# Design review: a minibinder for D,D-heptose 1,7-bisphosphate phosphatase

Target, a bacterial enzyme: MNKAIFLDRDGVINHPRIIDGKPYPPLSLDDFKIIDGVEKALNLLHDVGYYLIVVTNQPDVARGDISKDKVELIHSFLKSNFPIDEIKSCYHDDSDHCECRKPNPGNILKAAEKYNIDLKNSYMIGDRWRDIEAGISAGCKTIFIDYSYKEKQPVTYGYKASDLLEAAEFILGDI

Starting binder, 74 residues: SLTPEERDRRILREEADELRRLLRAWAASGGDPLILRIAQGVHAFVARKLAGLPADGRRPLREVGERIEAAARQ

The two are predicted to dock like this:
Amino acid sequence: MNKAIFLDRDGVINHPRIIDGKPYPPLSLDDFKIIDGVEKALNLLHDVGYYLIVVTNQPDVARGDISKDKVELIHSFLKSNFPIDEIKSCYHDDSDHCECRKPNPGNILKAAEKYNIDLKNSYMIGDRWRDIEAGISAGCKTIFIDYSYKEKQPVTYGYKASDLLEAAEFILGDI
Amino acid sequence: SLTPEERDRRILREEADELRRLLRAWAASGGDPLILRIAQGVHAFVARKLAGLPADGRRPLREVGERIEAAARQ
Repeated sequence: MNKAIFLDRDGVINHPRIIDGKPYPPLSLDDFKIIDGVEKALNLLHDVGYYLIVVTNQPDVARGDISKDKVELIHSFLKSNFPIDEIKSCYHDDSDHCECRKPNPGNILKAAEKYNIDLKNSYMIGDRWRDIEAGISAGCKTIFIDYSYKEKQPVTYGYKASDLLEAAEFILGDI
Repeated sequence: SLTPEERDRRILREEADELRRLLRAWAASGGDPLILRIAQGVHAFVARKLAGLPADGRRPLREVGERIEAAARQ
């Protein structure tokens, strides 16, 4: 079986927009800014053999605030610059009652089946409570990137990091 | 469940389909060079990742790669 790093997109790979202490995704590629250290972190994890799988909620598509085509172009940009094996997107809102929107683990579980992933030896890395709950529900180890957002906070997690690079260093035992 | 080769062939076809969608987006944009560079980067990554497939399994990726090259000459 293979190992994976499951990653949220916003706040892990790219800077979110912060409005009143809460994170929101950027709405265009022009405003899409990569967080310092992400390239190094992704290359380090890739080079030791982890699958890198982004799992993102993009409800702005369901809300009509951004087109699916624009989200897909952003994701193609990420795949052109970083060794990301797949980006799994949920375009639903809470009212859609889907199984792919975090904290539901549906996209993690689908990727695990597709890539034959050993979930108990894999990680979910995220900056929000939905990410950590999705990871726990899927049976992953969890790493929380804590930006102190004005929202619900995760109750438990395996490790707290300041950014993806610290998370990668922890996973690799380089601390 | 799929064998590793069957899975990789499926992944390659999915990536080739995505590259075809990128080329359509490039054409619809009037030839935006950023979109073409993105397509080139995705193609290069997928070609390296799936280089171990037999040549027949890599054919969809080669065919879309030829279209990306043709677009770049315009």

The binder's helix 2 lies along the target from Leu73 to Asp85, while helix 1 meets the target's Ser76, Lys79, Lys114 and Tyr115. All structures and outcomes here are model predictions, not measurements. Each round makes substitutions in the current lead, the best binder so far.

## The Lys79 and Asp85 region

Round 1 changes Glu15 to Gln and Leu22 to Ile. Glu15 forms a salt bridge with target Lys79, and Leu22 rests on target Ser76. The pair is predicted to disfavor binding strongly, and the model finds no reliable placement. Lost charge or the branched isoleucine could be responsible.

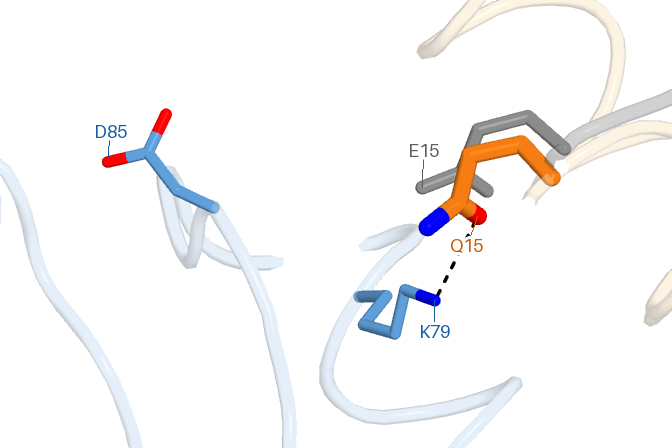
Glu15 to Gln near target Lys79 and Asp85, with the old side chain gray, the new one orange and target residues blue. In every panel, a dashed line is a polar contact in that particular model; the text counts only contacts that most of the models share.

Round 2 changes Phe45 to Glu and Lys49 to Arg. Phe45 lies against target Pro83 and Ile84, and Lys49 pairs with target Asp85. Predicted binding strength is far lower than for the current lead, with no settled pose. Arginine keeps its position's charge, so suspicion falls on trading a hydrophobic ring for an acid near Asp85.

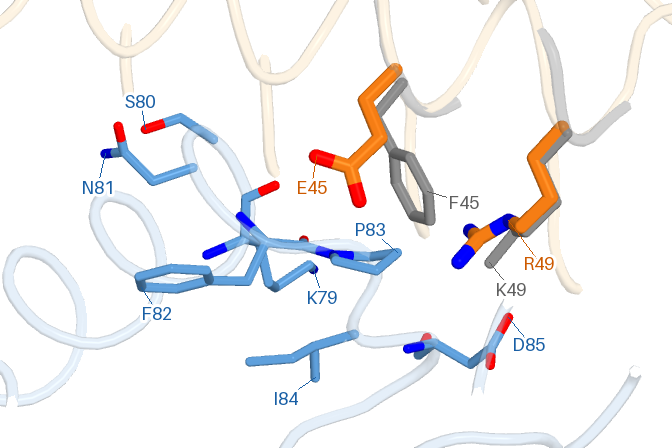
Phe45 to Glu and Lys49 to Arg, overlaid on the earlier pose beside target Lys79 through Asp85.

## The Leu73 helix and its flanks

Round 3 changes Leu12 to Val and Ile35 to Val. Leu12 has no consistent target contact, while Ile35 touches target Leu73. With both made, the binder is expected to bind better, and this becomes the current lead. Val35 keeps the Leu73 contact. Elsewhere, binder Arg7 gains a hydrogen bond to the target's Glu113 backbone and contact with Asn116, and binder Lys49 bonds to the target's Asp85 backbone. The binder may sit a little differently, but local contacts do not explain the gain.

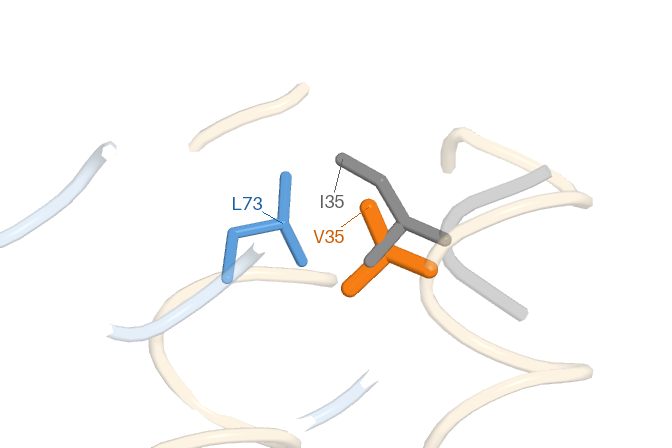
Ile35 to Val beside target Leu73.

Round 4 changes Glu15 to Asp and Arg21 to Glu. Glu15 bridges to target Lys79, and Arg21 grazes target Glu72. By the model's reckoning, this is a much weaker binder, with no dependable pose. Aspartate has less reach, and Glu21 may be repelled by Glu72.

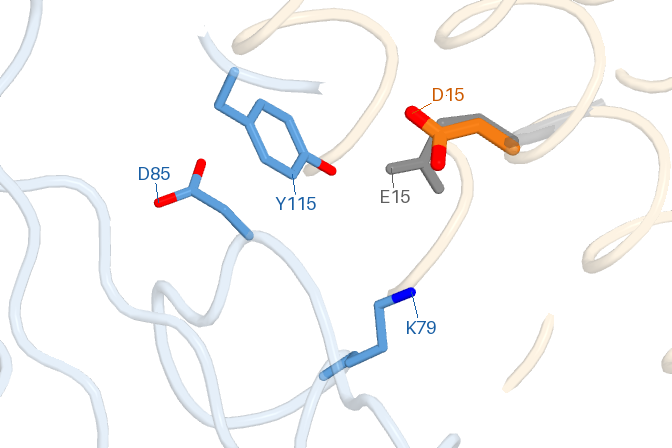
Glu15 to Asp with target Lys79, Asp85 and Tyr115.

Round 5 changes Arg21 to Glu and Leu34 to Phe. The old residues only brush target Glu72 and Leu29, respectively. The predicted complex is much looser, and its arrangement uncertain. Glu21 recurs from round 4, which fits charge repulsion, though the larger ring could also crowd the interface.

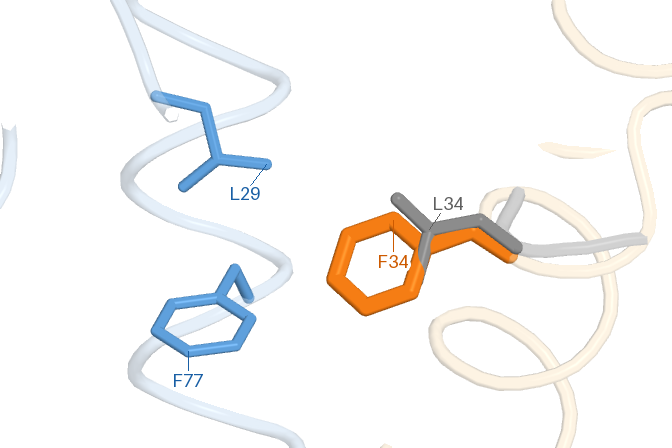
Leu34 to Phe, overlaid on the earlier pose near target Leu29 and Phe77.

Round 6 changes Glu14 to Asp and Glu15 to Asn. Glu14 pairs with target Lys114 while sitting near the like-charged target Glu86, and Glu15 pairs with target Lys79. Together, the substitutions appear in the model to disfavor binding heavily, leaving no credible pose. Both shorter residues may miss their lysines, and both suit helices less well than glutamate.

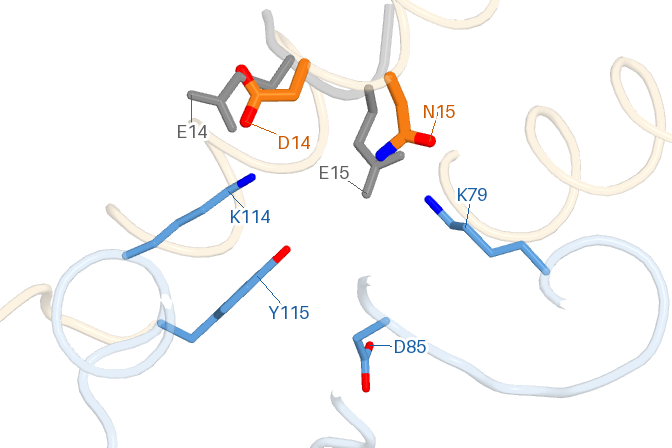
Glu14 to Asp and Glu15 to Asn, overlaid on the earlier pose with target Lys79, Asp85, Lys114 and Tyr115.

Round 7 changes Glu15 to Asp and Glu18 to Val. Both glutamates form salt bridges with target Lys79, and Glu18 also leans on its side chain. Computed binding strength falls far below the current lead's, and the binder cannot be placed reliably. Shortening one acid and removing the other plausibly leaves Lys79 without a partner.

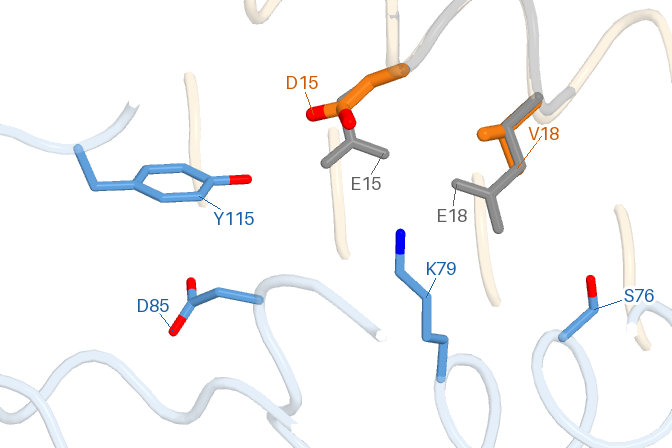
Glu15 to Asp and Glu18 to Val, overlaid on the earlier pose with target Ser76, Lys79, Asp85 and Tyr115.

## The face of binder helix 2

Round 8 changes Ser1 to Ala and Phe45 to Pro. Ser1, in a loop, has no lasting target contact, whereas Phe45 covers target Pro83 and Ile84. The binder is expected to bind much worse, and no clear pose emerges. Proline is the likelier cause, since it disrupts helices and, like Glu45 earlier, removes the aromatic ring.

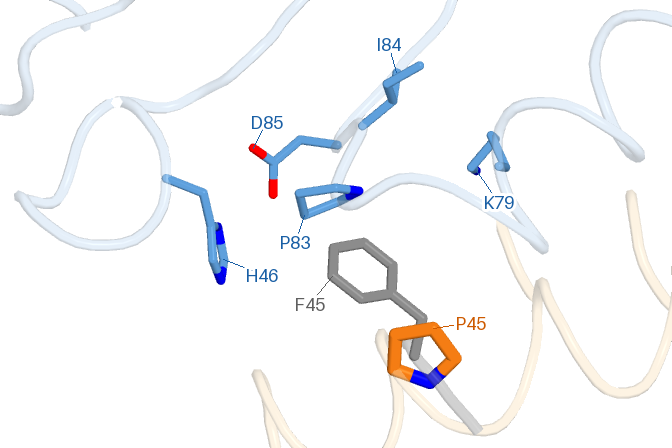
Phe45 to Pro, overlaid on the earlier pose with target His46, Lys79, Pro83, Ile84 and Asp85.

Round 9 changes Ile38 to Phe and Val42 to Arg. Ile38 contacts target Ser76 and Phe77, and Val42 contacts target Ser76, Lys79 and Ser80. The model rates the variant a stronger binder, and it becomes the current lead.

Phe38 keeps the old contacts and extends to target Leu29, Leu73 and Ser80. Arg42 lies along target Lys79 and hydrogen bonds to the backbone of Ile84 and Asp85. Binder Phe45 adds target His46 and Asp85, and binder Lys49 adds target Tyr51. Broader packing and the backbone bonds probably both help, though neither substitution is tested alone.

Binder Glu14 also escapes target Glu86, and binder Leu22 leaves target Ser76. The salt bridge from binder Glu15 to Lys79 disappears, so it is not indispensable here.

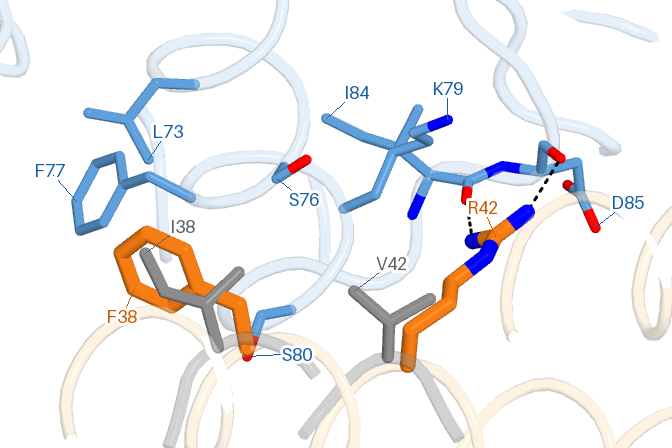
Ile38 to Phe and Val42 to Arg with target Leu73, Ser76, Phe77, Lys79, Ser80, Ile84 and Asp85.

Round 10 changes Glu14 to Asp and Arg42 to Glu. Glu14 pairs with target Lys114, and Arg42 contacts target Lys79 and the Ile84 and Asp85 backbone. The modelled complex is far looser, with no trustworthy pose. Glutamate cannot donate arginine's hydrogen bonds and brings negative charge toward Asp85, while Asp14 may again fall short of Lys114.

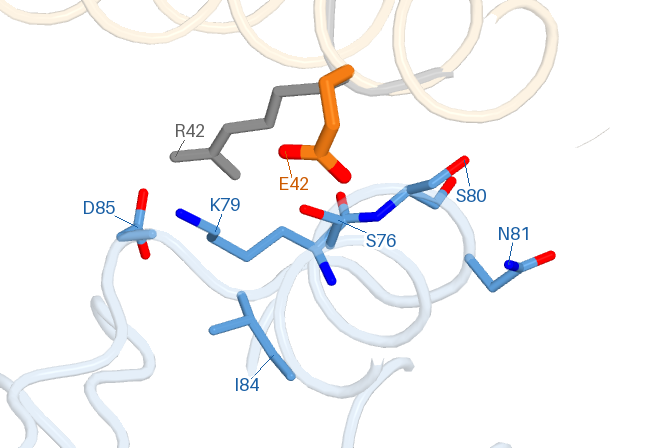
Arg42 to Glu, overlaid on the earlier pose with target Ser76, Lys79, Ser80, Asn81, Ile84 and Asp85.

## The Lys114 and Tyr115 patch

Round 11 changes Ile11 to Asp and Glu14 to Gln. Ile11 nestles against target Lys114 and Tyr115, and Glu14 bridges to Lys114. In combination, they are predicted to disfavor binding sharply, and the placement becomes unreliable. Aspartate probably suits the nonpolar contact poorly, and glutamine cannot form the salt bridge.

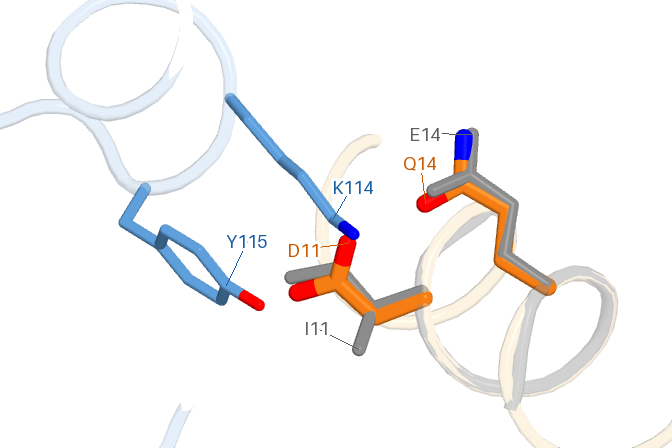
Ile11 to Asp and Glu14 to Gln, overlaid on the earlier pose with target Lys114 and Tyr115.

Round 12 changes Ile11 to Gln and Val35 to Met. Ile11 sits on the same patch, and Val35 now only skims target Leu73. Predicted binding is far weaker than the current lead's, without a well-defined pose. Another polar replacement suggests that position 11 needs a hydrophobic side chain, although methionine's length may contribute.

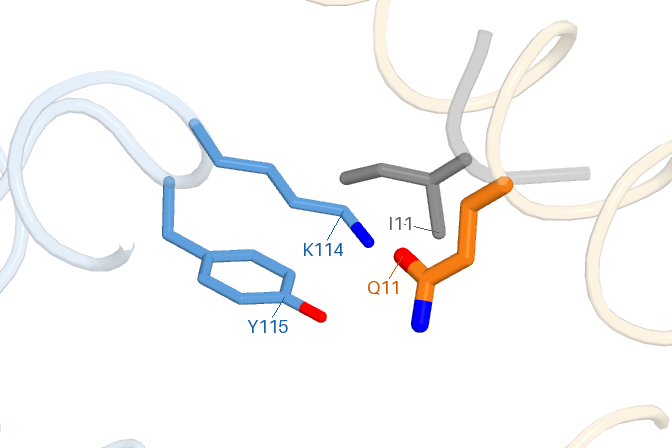
Ile11 to Gln beside target Lys114 and Tyr115.

Round 13 changes Arg7 to Gly and Phe38 to Tyr. Arg7 bonds to the target's Glu113 backbone and lies along Lys114 to Asn116. Phe38 meets target Leu29, Leu73, Ser76, Phe77 and Ser80. The variant is expected to bind far worse, and its position is unresolved. Glycine gives up the side-chain contacts and may loosen the helix, while tyrosine's hydroxyl may fit badly among nonpolar residues.

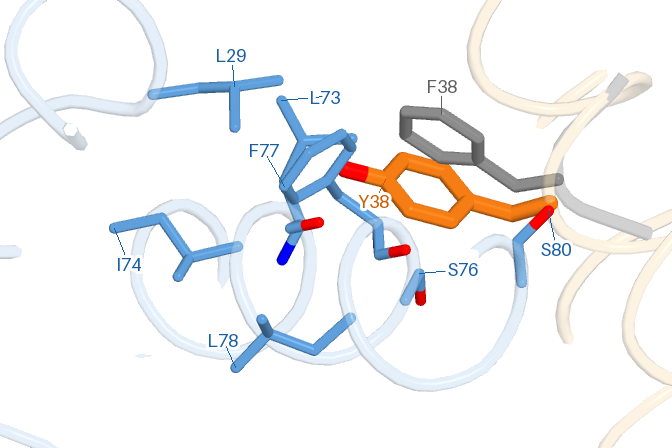
Phe38 to Tyr, overlaid on the earlier pose with target Leu29, Leu73, Ser76, Phe77 and Ser80.

## The interface rim

Round 14 changes Arg10 to Trp and Lys49 to Phe. Arg10 pairs with target Glu113, while Lys49 pairs with target Asp85 and touches Tyr51. The model judges this a much weaker binder and offers no convincing pose. The likely cost is losing salt bridges that neutral rings cannot replace.

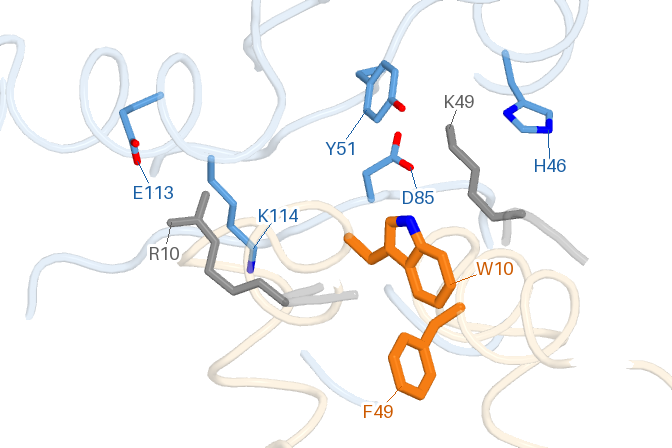
Arg10 to Trp and Lys49 to Phe, overlaid on the earlier pose with target His46, Tyr51, Asp85, Glu113 and Lys114.

Round 15 changes Arg37 to Lys and Leu50 to Tyr. Arg37 makes glancing contact with target Ser80, and Leu50 has no regular partner. The complex is predicted to be tighter, and the variant becomes the current lead. Lys37 still only grazes Ser80, Tyr50 brushes target Tyr115, and the backbone of binder Phe38 gains a hydrogen bond to Ser80. Such modest changes do not clearly explain the improvement.

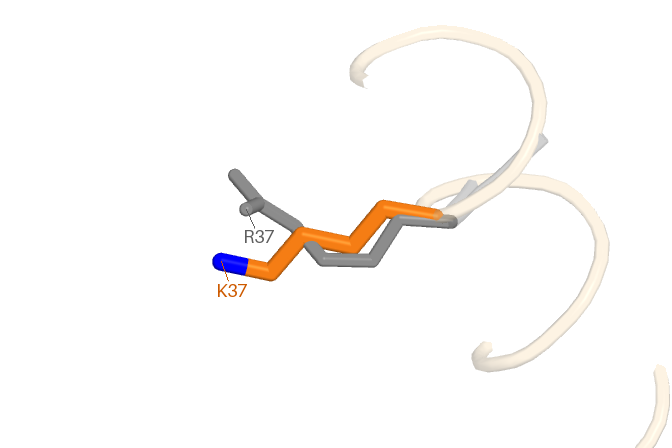
Arg37 to Lys, with no target residue near enough to be drawn.

## The whole interface

The best design combines rounds 3, 9 and 15: SLTPEERDRRIVREEADELRRLLRAWAASGGDPLVLKFAQGRHAFVARKYAGLPADGRRPLREVGERIEAAARQ

It is predicted to bind far better than the starting design, with a confidently modelled interface.

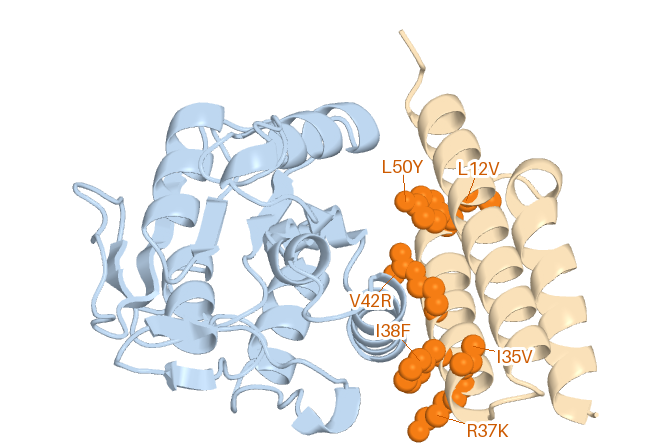
The final complex, with the target pale blue, the binder pale orange and side chains that differ from the start as orange spheres.

On helix 2, the predictions favor Phe38 against the target's Leu29, Leu73 and Phe77, and Arg42 donating hydrogen bonds to its Ile84 and Asp85 backbone. They also favor an aromatic ring at position 45 over target Pro83 and Ile84, and Lys49 paired with target Asp85. On helix 1, they favor Arg7, which now bonds to the target's Lys114 backbone, a hydrophobic residue at position 11 on target Tyr115, and a full-length glutamate at 14 for Lys114.

Because every substitution comes paired with another, individual preferences remain inferences. The predictions argue against acids at binder positions 21, 42 and 45, polar residues at 11, a hydroxyl on ring 38, and proline or glycine at helical contacts. Shortening the glutamates at 14 and 15, or trading the positive charges at 10 and 49 for rings, is also disfavored.